# Fitting a nanobody to a Promicromonospora peptidase

The site on this Promicromonospora peptidase mixes greasy side chains with acidic ones and stretches of loop backbone. A binder has to cover the nonpolar surface while compensating any polar groups it shields from water.

The target sequence, which may be one domain of the enzyme: MAAPEFVVQAGKVLNPWMLRVAGHVPPWVALHHVGRRSGKEYTTPLVAFAARPGEHVVAVLPLPWGSGTDWARNTMSSGTVRVTRGGHEFEVRDVRLVPAHEAVGWLAPVPAKLMSAVGVEECLVGTLHRA

The starting binder, a nanobody (VHH): QVQLVESGGGLVQAGGSLRLSCGASGTTSNIYAMGWYRQASGKQRELVASILLDFFIYYADSVKGRFTISRDNAKNTVYLQMNSLKPEDTAVYYCKASARVDGRALKYWGQGTQVTVSS

Numbering runs sequentially along each chain and follows no antibody scheme. Every substitution is in the binder and is made on the running best. All structures and binding effects here are computed, and only experiments could confirm them.

## 1. Ala105 to His

Ala105, in CDR3, only grazes target Glu121. Should the binder carry His here, its predicted affinity will rise, and this mutant becomes the running best.

The imidazole lies against target Val118 and Gly119, and the residue hydrogen-bonds to the backbone of target Ser116. The pose shifts, bringing binder Leu47 and Ser50 onto target Trp65 and breaking the salt bridge from binder Lys107 to target Glu121. The added reach and polarity probably outweigh that loss.

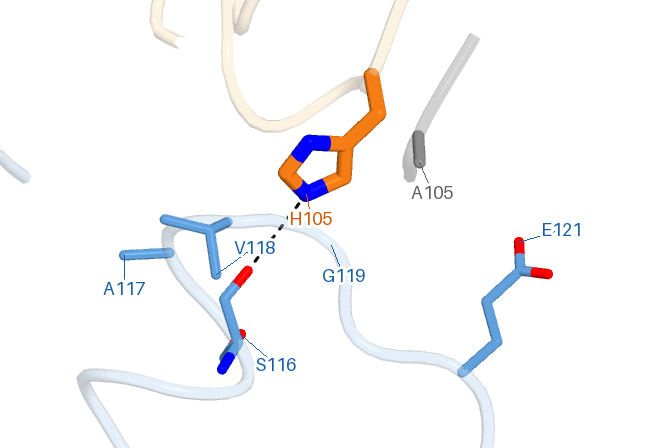
Ala105 to His, with the old side chain gray, the new one orange, and target Ser116, Val118, Gly119 and Glu121 blue. Here and below, any dashes link polar atoms that lie close in one sampled model; the text goes by what most predictions agree on, which may be fewer bonds.

## 2. His105 to Val

Val replaces the His that touches target Ser116, Val118 and Gly119. For the binder carrying Val105, the modelled association is disfavored relative to the running best, so His stays.

Val contacts target Gly119 and Glu121, but its side chain cannot hydrogen-bond. In the shifted pose binder Arg100 bonds to target Ser116 and the Lys107 salt bridge returns, apparently without making up for the lost His contacts and the withdrawal of binder Leu47 and Ser50 from target Trp65.

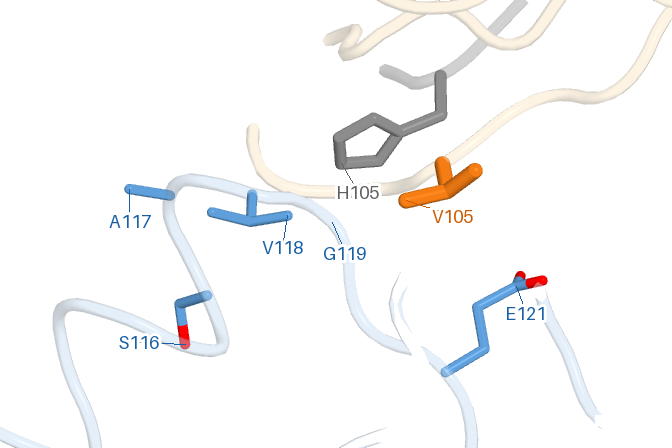
His105 to Val, beside target Ser116, Val118, Gly119 and Glu121.

## 3. Arg100 to Met

Arg100, also in CDR3, rests against target Ala117. The thing to know about Arg100 to Met is that it is predicted to weaken the interaction greatly. Arg stays.

The mutant cannot be placed reliably on the target. Met keeps much of the length, so the missing guanidinium is the likely problem.

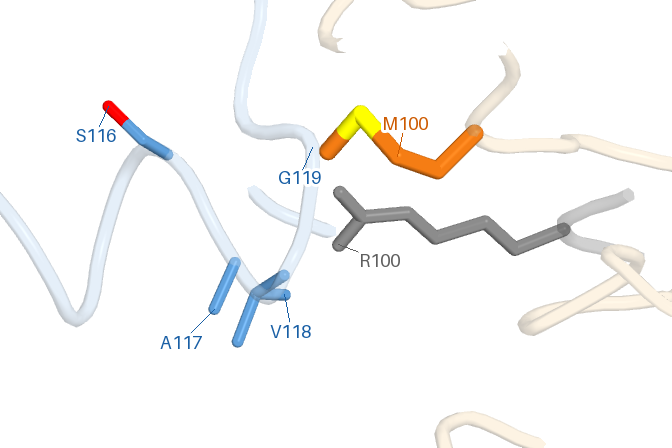
Arg100 to Met, near target Ser116 through Gly119.

## 4. Phe56 to Gln and His105 to Ala

Phe56, in CDR2, contacts target Trp28 and Val47, while His105 meets target Ser116, Val118 and Gly119. Should the binder carry both Gln56 and Ala105, its expected affinity will fall steeply. Neither is kept.

No dependable structure emerges. Ala105 undoes the earlier gain and Gln may be too polar for its neighbors, but the damage cannot be apportioned.

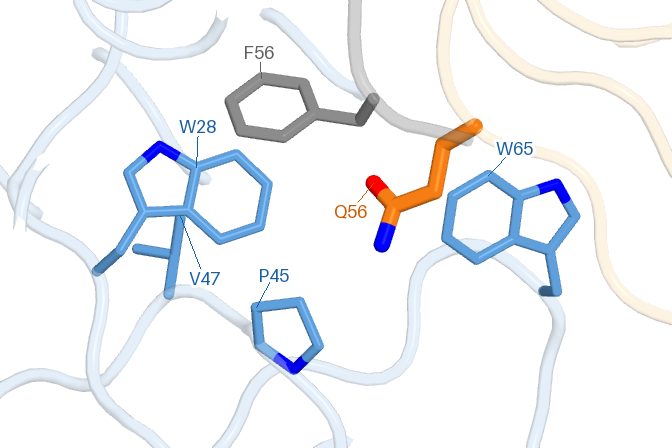
Phe56 to Gln, with target Trp28, Pro45, Val47 and Trp65.

## 5. His105 to Arg

Here Arg takes the place of the ring beside target Ser116, Val118 and Gly119. For this binder, the computed association is disfavored relative to the running best, and His remains.

Nearby target Glu121 might seem to invite a cation, yet the mutant finds no convincing pose. Perhaps a compact ring fits better than a long, flexible chain.

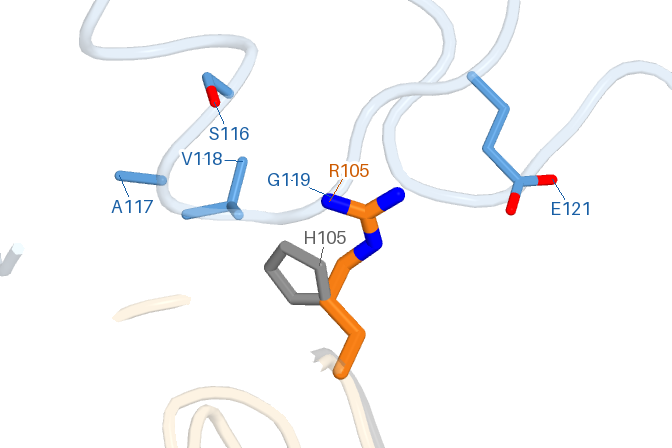
His105 to Arg, laid onto the earlier design's pose, with target Ser116, Val118, Gly119 and Glu121.

## 6. Phe55 to Tyr

Phe55, in CDR2, lies against target Gly11 and Trp28. The thing to know about Tyr here is that it sharply weakens the predicted interaction, so Phe is retained.

The binding geometry is unresolved. Only a hydroxyl has been added, which may crowd the contact or lose its water without finding a partner.

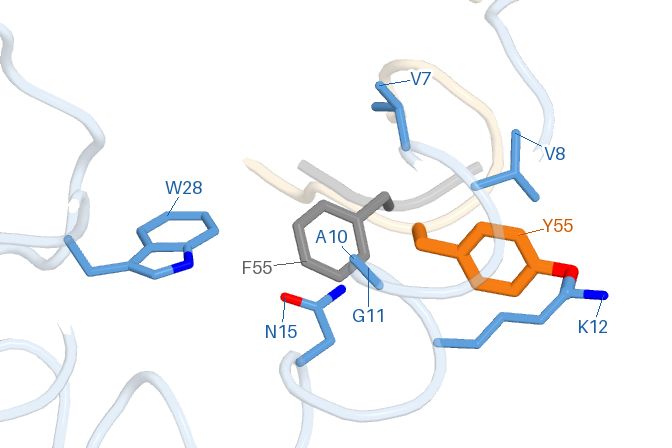
Phe55 to Tyr, among target Val7, Gly11, Asn15 and Trp28.

## 7. Phe56 to Met and Ser98 to Arg

Phe56 touches target Trp28 and Val47, whereas Ser98, in CDR3, has no consistent partner. Should the binder carry Met56 and Arg98, its predicted affinity will rise. Both enter the running best.

Met contacts target Trp28 and Trp65, and Arg hydrogen-bonds to the backbone of target Pro64 and Val118. Bridging those two segments plausibly helps, as may the pliability of Met, but this mutant isolates neither effect.

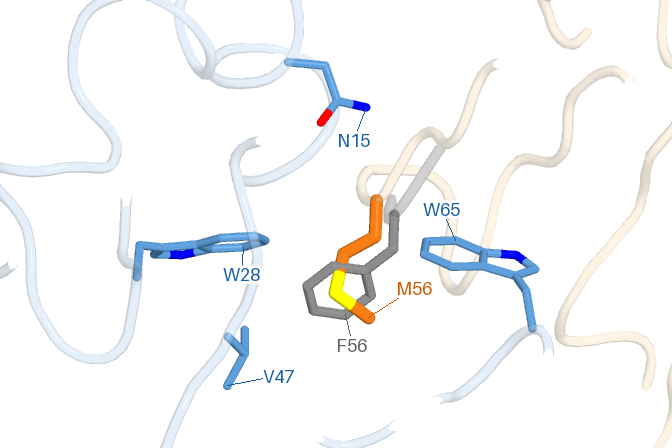
Phe56 to Met, with target Asn15, Trp28, Val47 and Trp65.

## 8. Ile57 to Val

Ile57, in CDR2, leans on target Asn15. For the binder carrying Val57, the modelled association is on par with the running best, which keeps Ile.

Val gives up that contact and just brushes target Trp65, suggesting that the extra carbon contributes little.

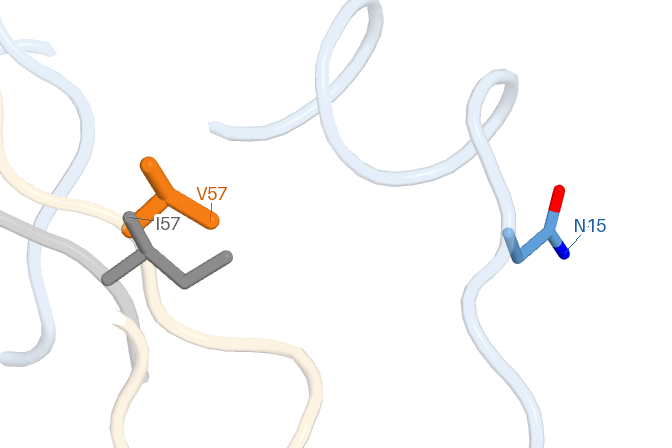
Ile57 to Val, beside target Asn15.

## 9. Arg98 to Gly

Arg98 links the backbone of target Pro64 and Val118. The thing to know about cutting it back to Gly is that it greatly weakens the computed interaction. Arg stays.

There is no trustworthy pose to inspect. Losing the bridge is a likely cause, though Gly may also loosen CDR3.

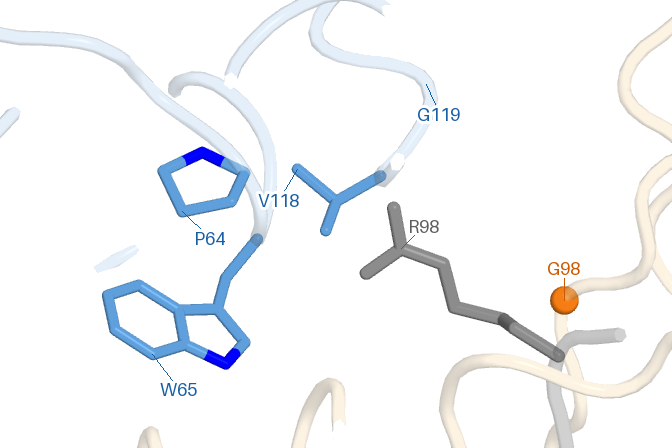
Arg98 to Gly, with target Pro64, Trp65, Val118 and Gly119.

## 10. Leu53 to Ile and His105 to Ala

Leu53, in CDR2, shares target Val118 with His105, which also reaches target Ser116 and Gly119. Should the binder carry Ile53 and Ala105, its predicted affinity will fall a long way. Both are discarded.

Ile scarcely reaches target Val118, and Ala sits against target Glu121. As the pose moves, binder Tyr32 slides from target Val118 to Gly119, and binder Leu47 and Ser50 lose contacts with target Trp65. Binder Met56 gains a backbone hydrogen bond to that Trp, and the Lys107 salt bridge returns. Poorer coverage of Val118 may explain the result, with either substitution contributing.

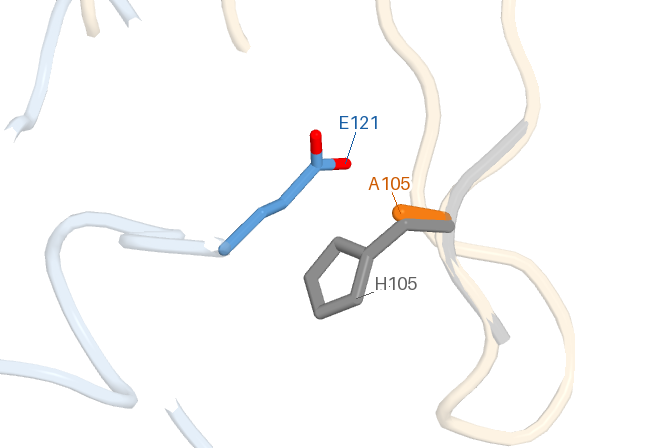
His105 to Ala near target Glu121, with the old binder laid onto the new pose.

## 11. Phe55 to Tyr

With Met56 and Arg98 present, Phe55 still touches target Gly11 and Trp28, and its backbone hydrogen-bonds to target Asn15. For the binder carrying Tyr55 in this setting, the predicted association is disfavored relative to the running best. Phe stays.

Tyr retains only the Trp28 contact, consistent with a hydroxyl that prevents the ring from seating as before.

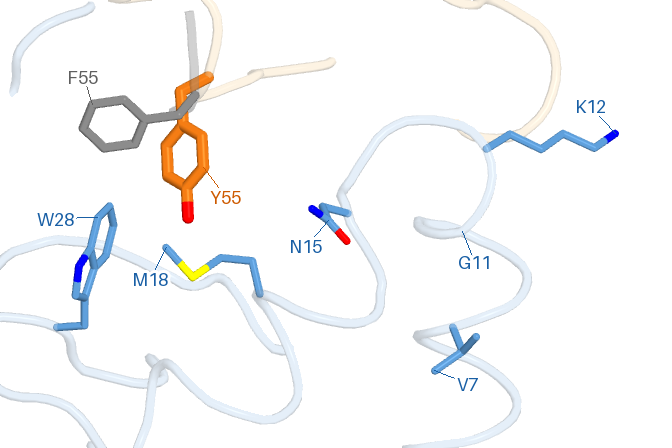
Phe55 to Tyr, with target Gly11, Asn15, Met18 and Trp28.

## 12. Met56 to Val

Met56 lies against target Trp28 and Trp65. The thing to know about Val here is that it severely weakens the modelled interaction, so Met remains.

The mutant's placement is uncertain, but a short, branched side chain probably cannot reach the tryptophan surfaces available to Met or Phe.

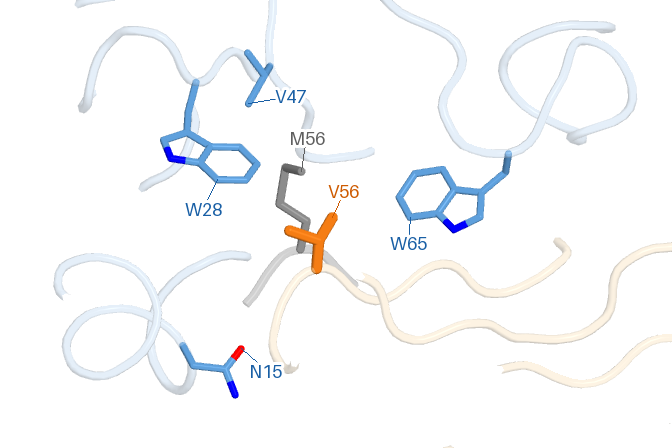
Met56 to Val, near target Trp28, Val47 and Trp65.

## 13. Tyr32 to Met

Tyr32, in CDR1, contacts target Val118. Should the binder carry Met32, its expected affinity will hold about steady, and the running best is unchanged.

Met preserves the Val118 contact. Binder Leu47 and Ser50 leave target Trp65, while the backbone of binder Met56 bonds to it and binder Lys107 pairs with target Glu121. These exchanges appear to cancel.

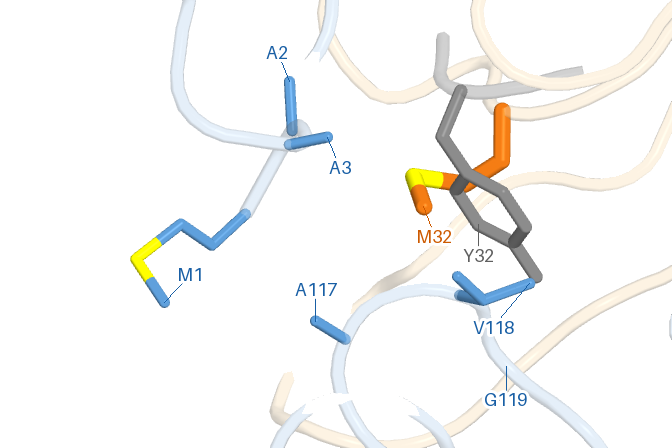
Tyr32 to Met, with target Met1 through Ala3 and Ala117 through Gly119.

## 14. Tyr32 to Asn

The same Tyr, resting on target Val118, now becomes the smaller, polar Asn. For this binder, the predicted association is favored over the running best, and Asn32 is carried forward.

Asn itself makes no lasting target contact, but the pose shifts. Binder Met56 gains contact with target Pro64 and a backbone hydrogen bond to target Trp65. Binder Leu47 moves from that Trp to target Thr69, and binder Ser50 lets go of it. The benefit is probably indirect, with a shorter residue than Tyr or Met letting the nanobody settle differently.

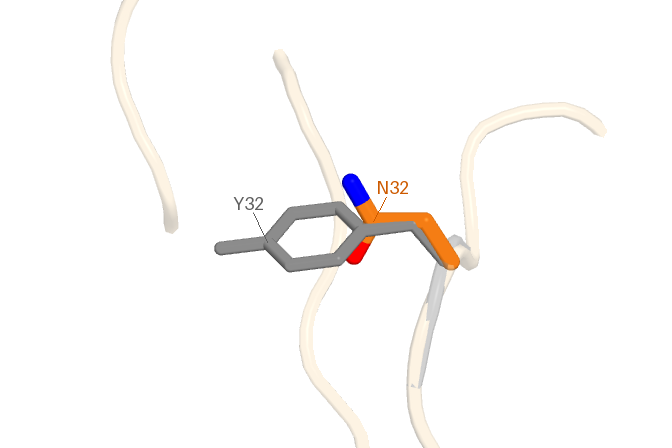
Tyr32 to Asn, with the old binder laid onto the new pose and no target residue close enough to draw.

## 15. Ile57 to Val

In the new pose, Ile57 only skims target Trp65. The thing to know about Val here is that it leaves the computed interaction essentially alone. Ile is retained.

Val makes the same glancing contact, as one might expect of a peripheral position.

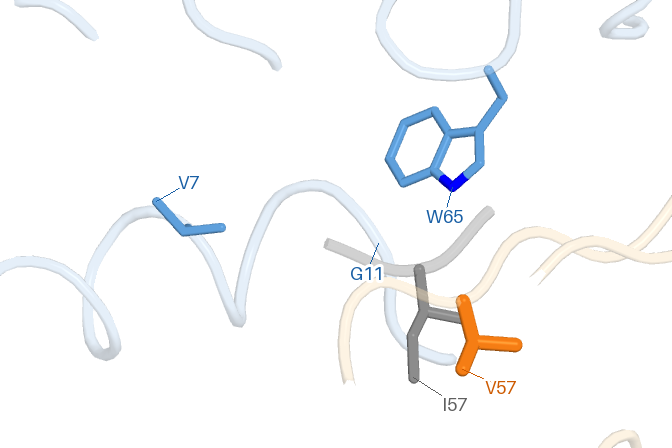
Ile57 to Val, with target Val7, Gly11 and Trp65.

## 16. Arg98 to Glu

Arg98 now lies along target Gly119, hydrogen-bonds to the backbone there and at Val118, and forms a salt bridge with target Glu121. Should the binder carry Glu98, its predicted affinity will drop sharply. Arg stays.

No reliable complex results. The Glu side chain cannot donate those hydrogen bonds and would presumably repel Glu121.

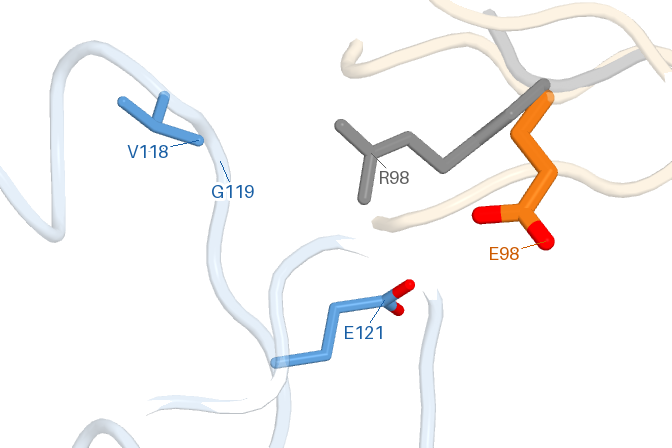
Arg98 to Glu, laid onto the earlier design's pose, with target Val118, Gly119 and Glu121.

## 17. Leu52 to Trp

Leu52, in CDR2, sits against target Pro64. For the binder carrying Trp52, the modelled association is strongly disfavored relative to the running best, so Leu remains.

Without a credible pose the cause is conjecture, but an indole may simply be too large for this space.

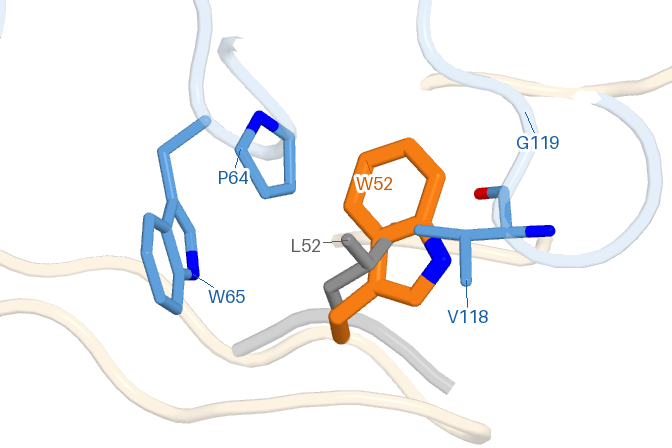
Leu52 to Trp, laid onto the earlier design's pose, with target Pro64, Trp65, Val118 and Gly119.

## 18. Arg98 to Leu and His105 to Arg

Arg98 engages target Val118, Gly119 and Glu121, and His105 now touches the latter two. The thing to know about pairing Leu98 with Arg105 is that it greatly weakens the predicted interaction. Neither is adopted.

The pose is again undefined. An Arg elsewhere in CDR3 apparently cannot stand in for Arg98, although Arg105 fared poorly alone and both changes may hurt.

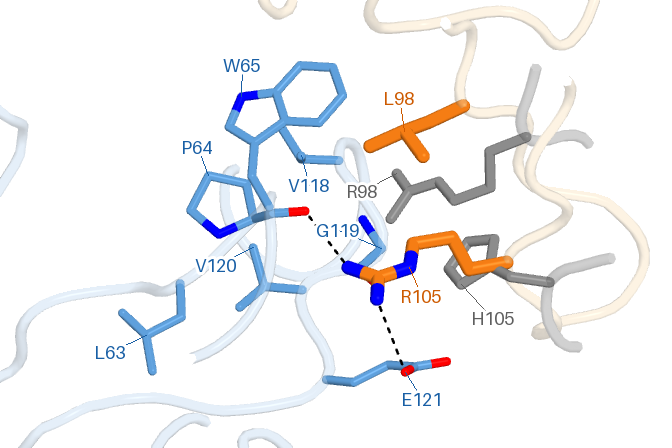
Arg98 to Leu and His105 to Arg, with target Leu63 through Trp65 and Val118 through Glu121.

## The final design and what the target wants

The overall best is mutant 14, carrying Tyr32 to Asn, Phe56 to Met, Ser98 to Arg and Ala105 to His. It is predicted to bind far better than the start, with moderate confidence in the modelled interface.

Its sequence: QVQLVESGGGLVQAGGSLRLSCGASGTTSNINAMGWYRQASGKQRELVASILLDFMIYYADSVKGRFTISRDNAKNTVYLQMNSLKPEDTAVYYCKARARVDGRHLKYWGQGTQVTVSS

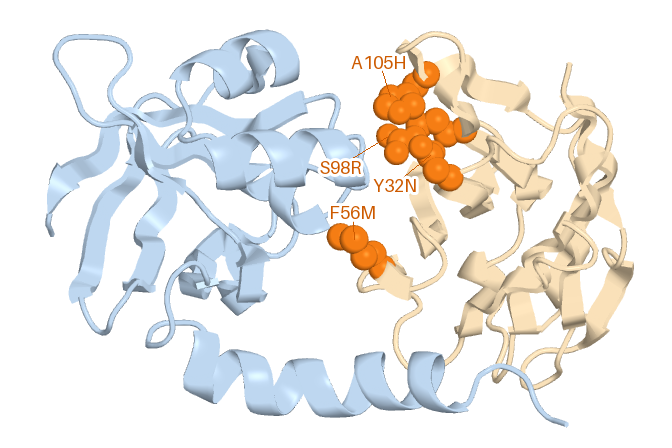
The whole final complex, with the target pale blue, the binder pale orange, and side chains that differ from the start as orange spheres.

The predictions favor a binder that covers target Pro64, Trp65 and Val118 with medium-sized nonpolar side chains from CDR2: Leu52, Leu53 and the flexible Met56. Binder Tyr58, never varied, extends this patch over target Trp65 and Thr69 and hydrogen-bonds to target Asp70. In the framework, Leu47 adds contact with target Gly68 and Thr69. Two like-charge pairings remain untested, binder Asp61 with target Asp70 and binder Lys43 with target Arg37.

In CDR3 they favor a long cationic donor, Arg98, to meet the backbone of target Val118 and Gly119 and share target Glu121 with binder Lys107. His is preferred at binder position 105 over Ala, Val or Arg. Elsewhere in the binder, position 32 does best with the smaller Asn, and position 57 accepts Ile or Val.

The predictions argue against Gly or Glu at binder position 98, a bulky Trp at 52 and a short Val at 56. They also favor keeping Phe55 over Tyr and Arg100 over Met, though both were tested in earlier poses and the final contacts do not explain their importance.